The binder covered a surface of the putative sensory transduction regulator from Ichthyocystis that runs from a helix, through a loop with exposed leucine and phenylalanine side chains, into a β-strand.

Target sequence: MTLSNEFIKTFLSQRDIESTHSEEDGGVVCIFDKRYRVHITPLAFDRILLRSFITFFPAQQSKRELFIQKVLKVMQANLFTTQTSLFCDPDQQAIYAQCDVFDITAVDNLEFGLEGFLNAVDFFRQIFKDDQ

Starting minibinder, 79 residues: MKTISVLKDESEFKDSDDRLKYILKVLKEYDPDLLIFAVKKDGKYYQLDIDLDKDNNIISVEKYRLENIDGIKDVNNVD

Predicted starting complex, target first:
Amino acid sequence: MTLSNEFIKTFLSQRDIESTHSEEDGGVVCIFDKRYRVHITPLAFDRILLRSFITFFPAQQSKRELFIQKVLKVMQANLFTTQTSLFCDPDQQAIYAQCDVFDITAVDNLEFGLEGFLNAVDFFRQIFKDDQ
Amino acid sequence: MKTISVLKDESEFKDSDDRLKYILKVLKEYDPDLLIFAVKKDGKYYQLDIDLDKDNNIISVEKYRLENIDGIKDVNNVD
């Protein structure tokens, strides 16, 4: 875990990406393109977990059923095209994008994983823009 | 906890709307706590875990790319 954090921090520093320590899970938080706040959590065996905010649940309870159907529609429609999942945080009443990246020390794996994740985050944020 | 597991081939659906209609039909008919929905495409398995927490009206939708789908069977397939 400590070695994974050093690798991640080195990777980000080489690209002039500032990061801050996360006390919650010992990972790092960084901002890509001044708009994508990404939480990077190191896992065992050269894995990381990427997580980023997508949208809040609708405040009106009457809109929740349609929102749930939309989440299902989006996730199953993209079953073959992205490895990024949507997860709910009941305490914040929000959905987050989440993705594993494996073998991060292999050449380009972390970069490709981050690129794919950010593309998915942008896609999901655009889809759910009108549900805020 | 009531879990429903379904395995389909991607060719069984005309498009993503057809896939969604099937998912919603299973959820309505069986009212499960967890639907494990898997689709085979080009020799690969794609799994969608649909977890509905009815007490909190919160949905959790997780994707997995599967190396193996042992034990998954179509318990109550309407097709």
């Amino acid at each position: 875990m400590t070695l994974s954090n050093e690798f991640i921090k080195t990777f980000l520093s080489q690209r002039d990406i500032e990061s801050t320590h996360s006390e919650e899970d010992g990972g790092v938080v960084c901002i890509f393109d001044k708009r994508y706040r990404v939480h990077i959590t190191p896992l065992a065996f050269d894995r990381i977990l990427l997580r980023s905010f997508i949208t809040f649940f609708p405040a009106q309870q009457s809109k929740r059923e349609l929102f749930i159907q939309k989440v299902l529609k989006v996730m199953q429609a993209n079953l073959f095209t992205t490895q990024t999942s949507l997860f709910c945080d009941p305490d914040q009443q929000a959905i987050y994008a989440q993705c594993d990246v494996f073998d991060i020390t292999a050449v380009d794996n972390l970069e490709f994983g981050l690129e794919g994740f950010l593309n998915a985050v942008d896609f999901f944020r655009q889809i759910f823009k009108d549900d805020q | 906890m009531k879990t429903i597991s379904v395995l389909k081939d991607e060719s069984e659906f005309k498009d993503s709307d057809d896939r969604l209609k099937y998912i919603l039909k299973v959820l309505k008919e069986y009212d499960p706590d967890l639907l494990i929905f898997a689709v085979k495409k080009d020799g690969k398995y794609y799994q969608l875990d649909i977890d509905l927490d009815k007490d909190n009206n919160i949905i959790s939708v997780e994707k997995y790319r599967l190396e193996n789908i042992d034990g998954i069977k179509d318990v109550n397939n309407v097709d």

At the start, the binder's helix 1 lay against target L72, K73 and Q76, its strands 2 and 3 covered target L79 and F80, and its strand 4 paired with the target strand at L86. All structures and effects on binding here were computed rather than measured, and may be mistaken. Each design was made from the best one so far, called the parent.

## Design 1: R19M, I23V

Under R19M and I23V, predicted binding to the target was worse. Binder R19 had hydrogen-bonded to the side chain and backbone of target Q76 and rested on F80, whereas methionine only grazed them. V23, also in helix 1, still met target Q76. Losing arginine's hydrogen bonds was the likeliest cost.

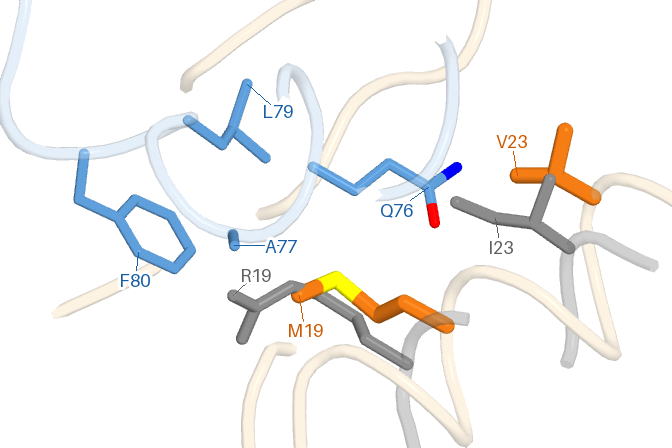
R19M and I23V, with old side chains gray, new ones orange, and target Q76, A77, L79 and F80 blue. Throughout, dashed lines are the polar contacts of just the one model drawn; the text goes by what most predictions agree on, which may be fewer bonds.

## Design 2: L24V, K63E

Computed affinity following L24V and K63E turned out far lower. In strand 4, K63 had lain against target M75 and L79 and hydrogen-bonded to the backbone of N78 and T82, while binder L24 made little contact. Glutamate cannot donate such bonds, but the complex could not be modelled reliably, so the cause stayed uncertain.

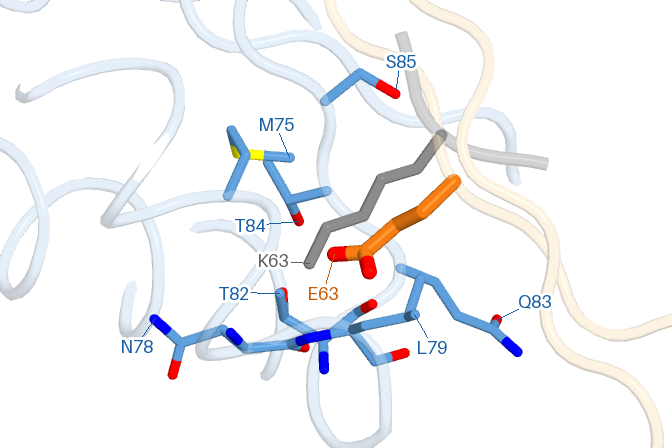
K63E with target M75, N78, L79 and T82.

## Design 3: K41W, L48N

The modelled interface after K41W and L48N was plausibly as stable as before. W41 sat on target F80, as lysine had. In strand 3, N48 exchanged leucine's packing against target M75, Q76 and L79 for a hydrogen bond to Q76, and binder S16 and V61 lost backbone bonds. Gains and losses may have cancelled, and the parent was retained.

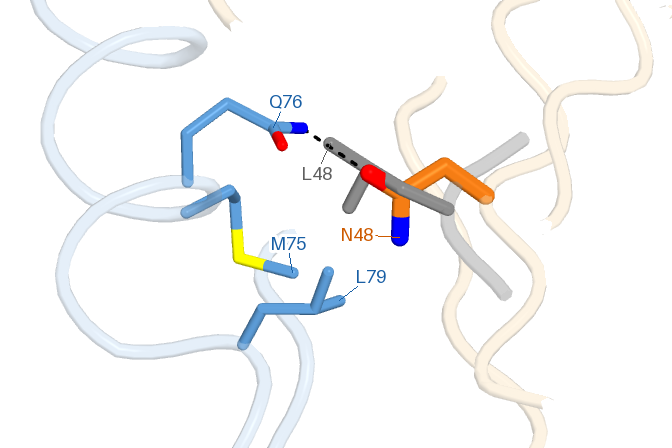
L48N with target M75, Q76 and L79.

## Design 4: S16I, L48Y

With the parent as the baseline, S16I and L48Y sharply lowered predicted affinity. I16 touched target Q76 and A77 without serine's backbone bond, and Y48 contacted target L72 in place of Q76. Binder L20, I58 and K63 each lost packing, suggesting that the added bulk disturbed the fit despite a new salt bridge from D17 to target K73.

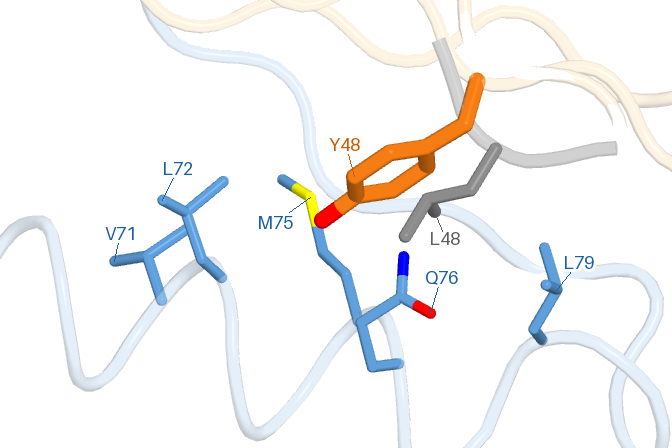
L48Y with target L72, M75, Q76 and L79.

## Design 5: E10L, L20E

Under E10L and L20E, binding was predicted to be worse. L20 had spanned L72, K73 and Q76 on the target helix, but glutamate kept only K73. Binder loop position 10 stayed on target F80. A carboxylate probably made a poor cover for the hydrocarbon surface that leucine had shielded.

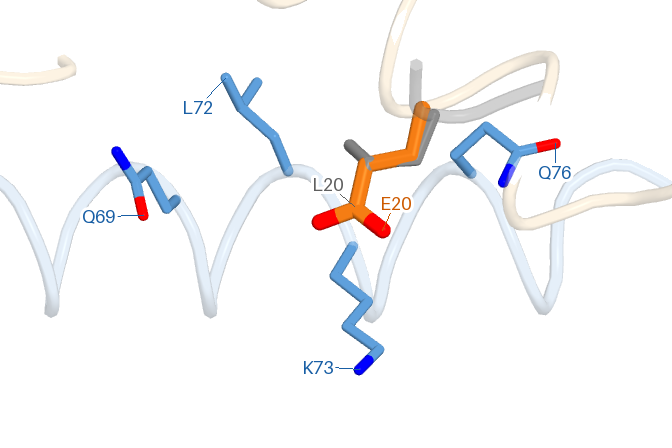
L20E with target L72, K73 and Q76.

## Design 6: I59W, K63V

Predicted affinity following I59W and K63V turned out far higher. V63 gave up lysine's side-chain contacts, settled against target Q83 and kept its backbone bond to S85. W59 paired backbone to backbone with target C88, while binder S60, E62 and R65 gained contacts with target F87, S85 and L79, respectively.

Valine favors β-structure and may have let strand 4 lie closer along the target, although neither mutation was tested alone. Both were carried forward in the new parent.

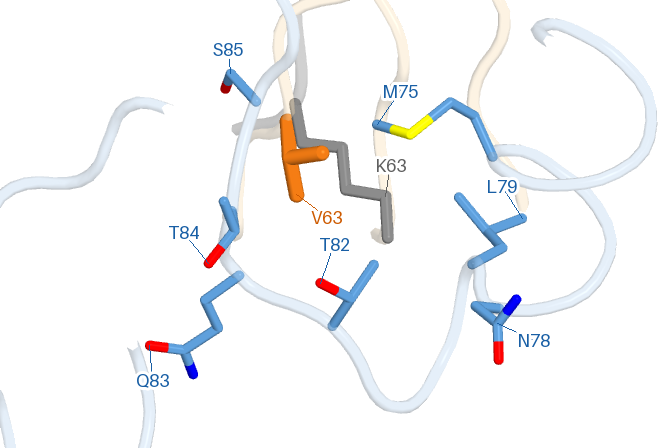
K63V with target M75, L79, Q83 and S85.

## Design 7: L20M, I23K

After L20M and I23K, the modelled interface was plausibly less stable. M20 kept leucine's partners, and K23 added hydrogen bonds to target Q76 and the L72 backbone. However, binder S16 and R19 each lost a bond to Q76. Lysine may have displaced existing interactions while bringing a charge that is costly to bury.

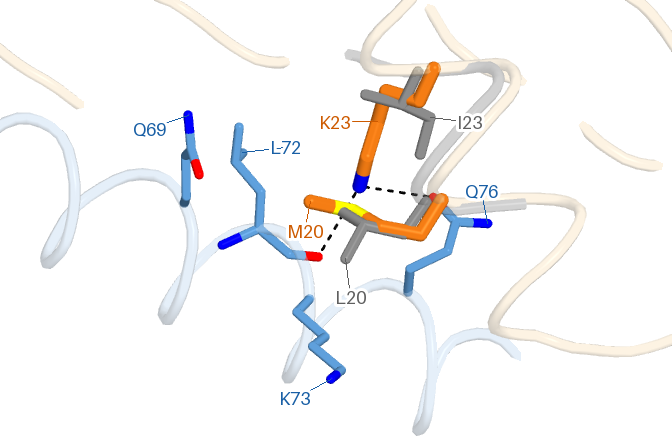
L20M and I23K with target L72, K73 and Q76.

## Design 8: Q47P, I58L

Relative to the parent, Q47P and I58L lowered computed affinity. Position 47 remained marginal to the interface. L58 reached target P90, but W59 lost its pairing with target C88 and R65 its bond to target L79. Proline lacks a backbone NH and may have distorted strand 3 and the surrounding sheet.

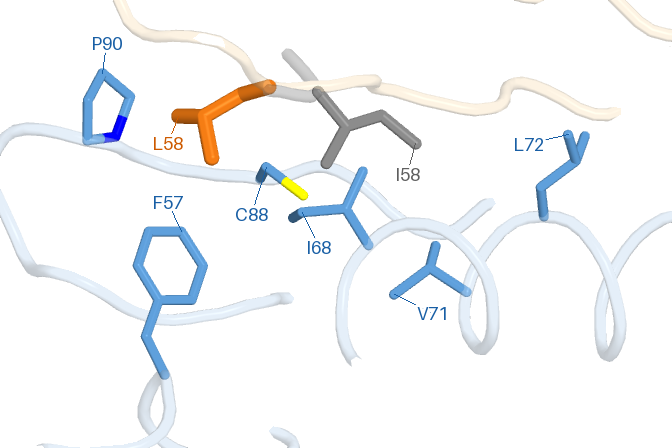
I58L with target I68, V71, C88 and P90.

## Design 9: F37L, D55E

Under F37L and D55E, predicted binding was essentially unaffected. F37 in strand 2 had only brushed target L79, as loop residue D55 had target R64, and neither replacement held a lasting contact. Both positions appeared peripheral, and neither mutation was kept.

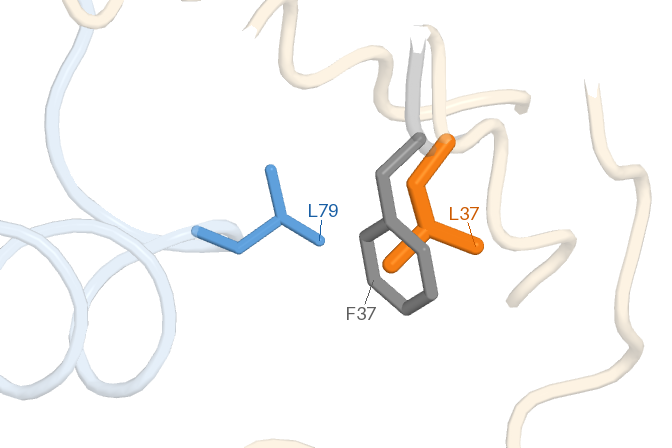
F37L with target L79.

## Design 10: Y46E, R65K

Computed affinity following Y46E and R65K came out far lower. R65 had hydrogen-bonded to the backbone of target L79 and T82, whereas the shorter lysine merely skimmed Q83. E46 still touched target L79 and F80, but set a charge where an aromatic ring had covered them. Either change could have loosened the hold on this loop.

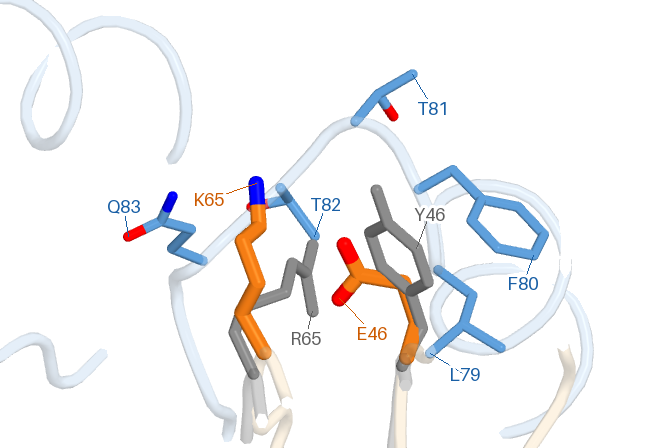
R65K and Y46E with target L79, F80, T82 and Q83.

## Design 11: Y46A, E62T

The predicted interface after Y46A and E62T was plausibly less stable. A46 still met target L79 and F80, though a methyl group probably covered them less well than tyrosine. In strand 4, T62 kept target S85 but lost F87. New hydrogen bonds from binder S16 and R65 apparently did not compensate.

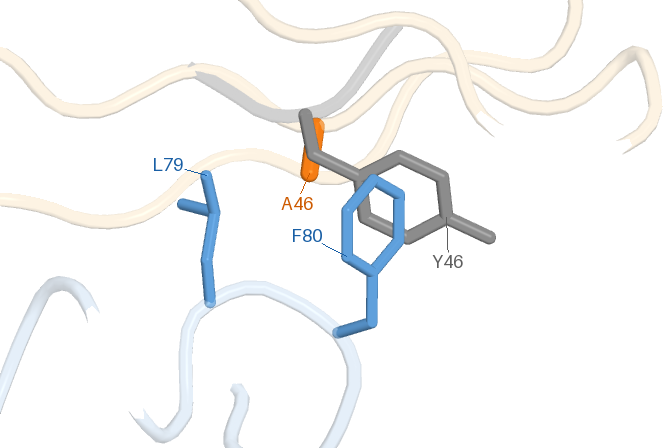
Y46A with target L79 and F80.

## Design 12: S16I, S60Y

Against the parent, S16I and S60Y reduced expected affinity. I16 preserved the contacts with target Q76 and A77, and Y60 lay on target F87 as serine had. Binder V63 left target Q83, but other contacts formed, including a salt bridge from D17 to target K73. The contacts gave no clear explanation.

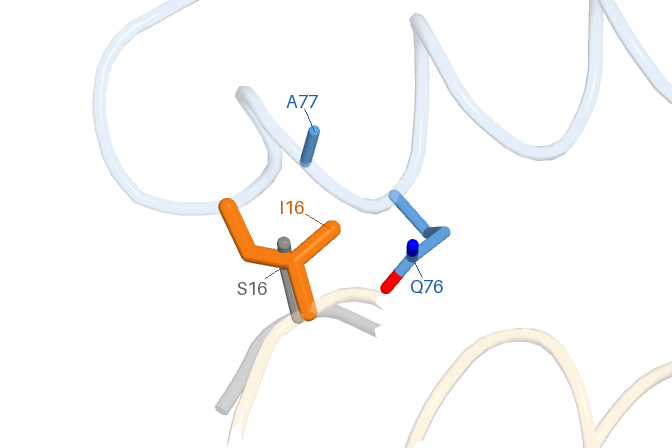
S16I with target Q76 and A77.

## Design 13: I58L, W59I

Under I58L and W59I, predicted binding was better. Loop residue I58 had scarcely reached target C88, whereas L58 nestled against I68, V71 and C88. I59 kept the backbone pairing with target C88, so that bond did not require tryptophan.

Leucine's shape plausibly suited this hydrophobic patch, but context seemed to matter, since it had missed the patch alongside P47 and W59 in design 8. Both mutations passed into the new parent.

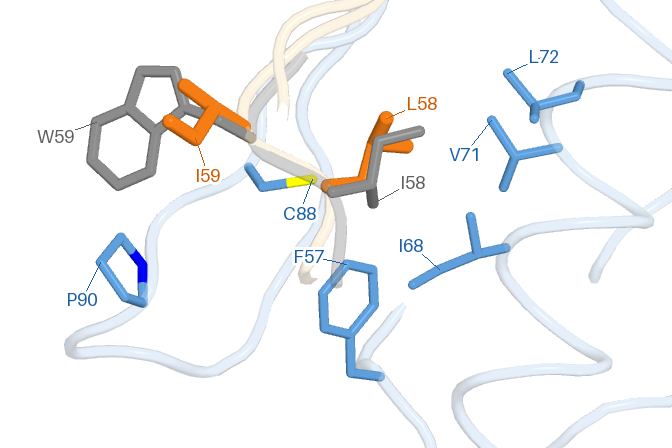
W59I and I58L with target I68, V71 and C88.

## Design 14: K41F, S60L

Modelled affinity following K41F and S60L turned out lower. F41 stayed on target F80 and L60 on target F87. Meanwhile, binder L48 lost target M75 and L79, and binder E62 lost F87. The more hydrophobic side chains found no new partners and may have shifted their neighbors.

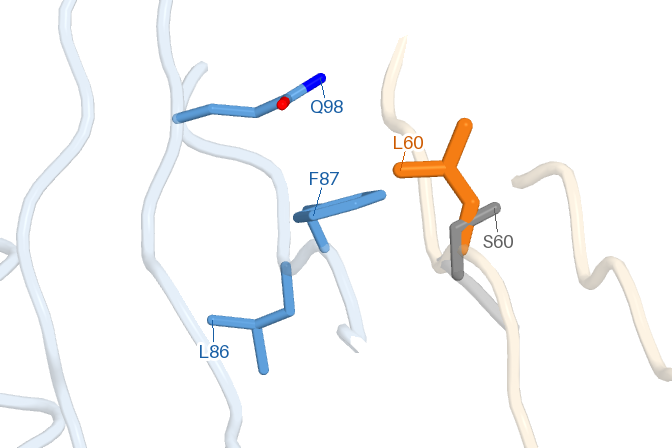
S60L with target L86, F87 and Q98.

## Design 15: L48Y, I59N

After L48Y and I59N, the computed interface was plausibly less stable. Y48 kept leucine's packing and added hydrogen bonds to the backbone of target M75 and L79, and N59 remained paired with target C88. Yet binder S16 and L20 lost contacts with target Q76. Tyrosine may have crowded the site, or asparagine may have weakened strand 4.

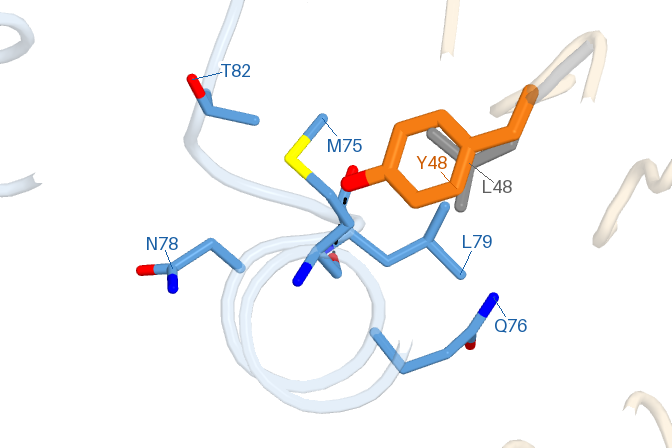
L48Y with target M75, Q76 and L79.

## Design 16: S60K, V63K

With the parent as the baseline, S60K and V63K greatly lowered predicted affinity. K60 came off target F87. K63 hydrogen-bonded to the backbone of target M75 and N78 but lost valine's packing against T82 and Q83, and binder R65 lost its bond to T82. As in design 6, valine seemed the better fit, though K60 may have shared the cost.

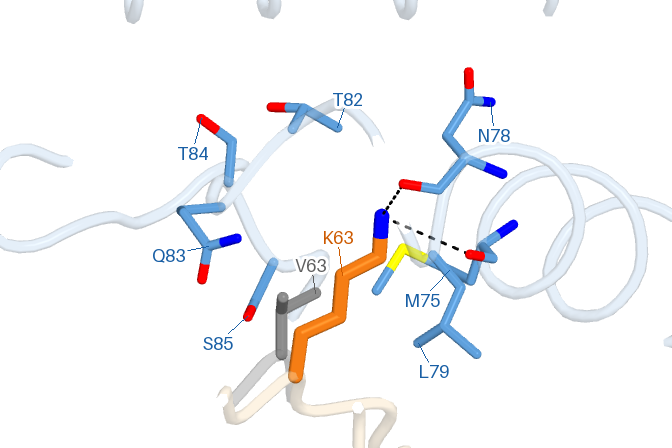
V63K with target M75, N78, T82 and Q83.

## Design 17: V39M, S60L

Under V39M and S60L, predicted binding was far worse. M39 in strand 2 still contacted target L79 and F80, and L60 still met target F87. Binder L20, L48 and E62 lost packing against target Q76, M75 and F87, respectively. The longer side chains may have held the two surfaces apart.

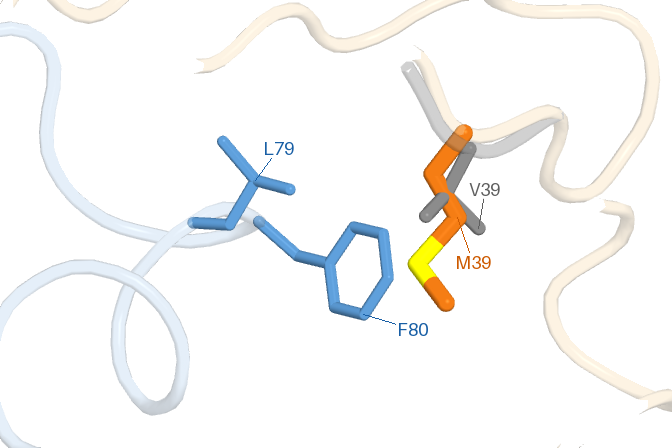
V39M with target L79 and F80.

## What the predictions favored

Design 13 was the best overall, with a confidently modelled interface and far better predicted binding than the start. Because position 59 had returned to isoleucine, it differed from the start only by I58L and K63V.

Final sequence: MKTISVLKDESEFKDSDDRLKYILKVLKEYDPDLLIFAVKKDGKYYQLDIDLDKDNNLISVEVYRLENIDGIKDVNNVD

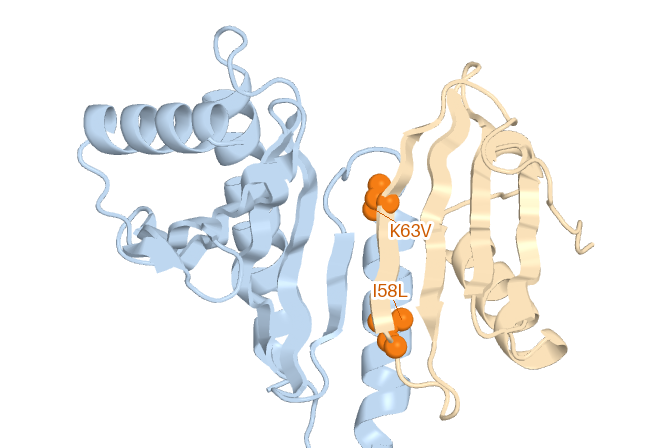
The final complex, with the target pale blue, the binder pale orange, and the I58L and K63V side chains as orange spheres.

Along target S85 to C88, the predictions favored backbone hydrogen bonds from binder positions 59, 61 and 63, with a compact valine at 63 and a small serine at 60. At one end of this strand, leucine at 58 covered target I68 and V71. At the other, arginine at 65 bonded to the backbone of the target loop.

On the target helix, they favored aliphatic side chains at binder 20, 23 and 48, with arginine at 19 donating hydrogen bonds to target Q76. Target L79 and F80 were best covered by a small hydrophobic residue at binder 39 and an aromatic ring at 46.

Designs were predicted to fare worse with charges at binder 20, 23, 46 or 63, extra bulk at 16, 39, 48 or 60, or proline in strand 3, even when they gained hydrogen bonds. Since mutations always came in pairs, these preferences for single positions remained inferences.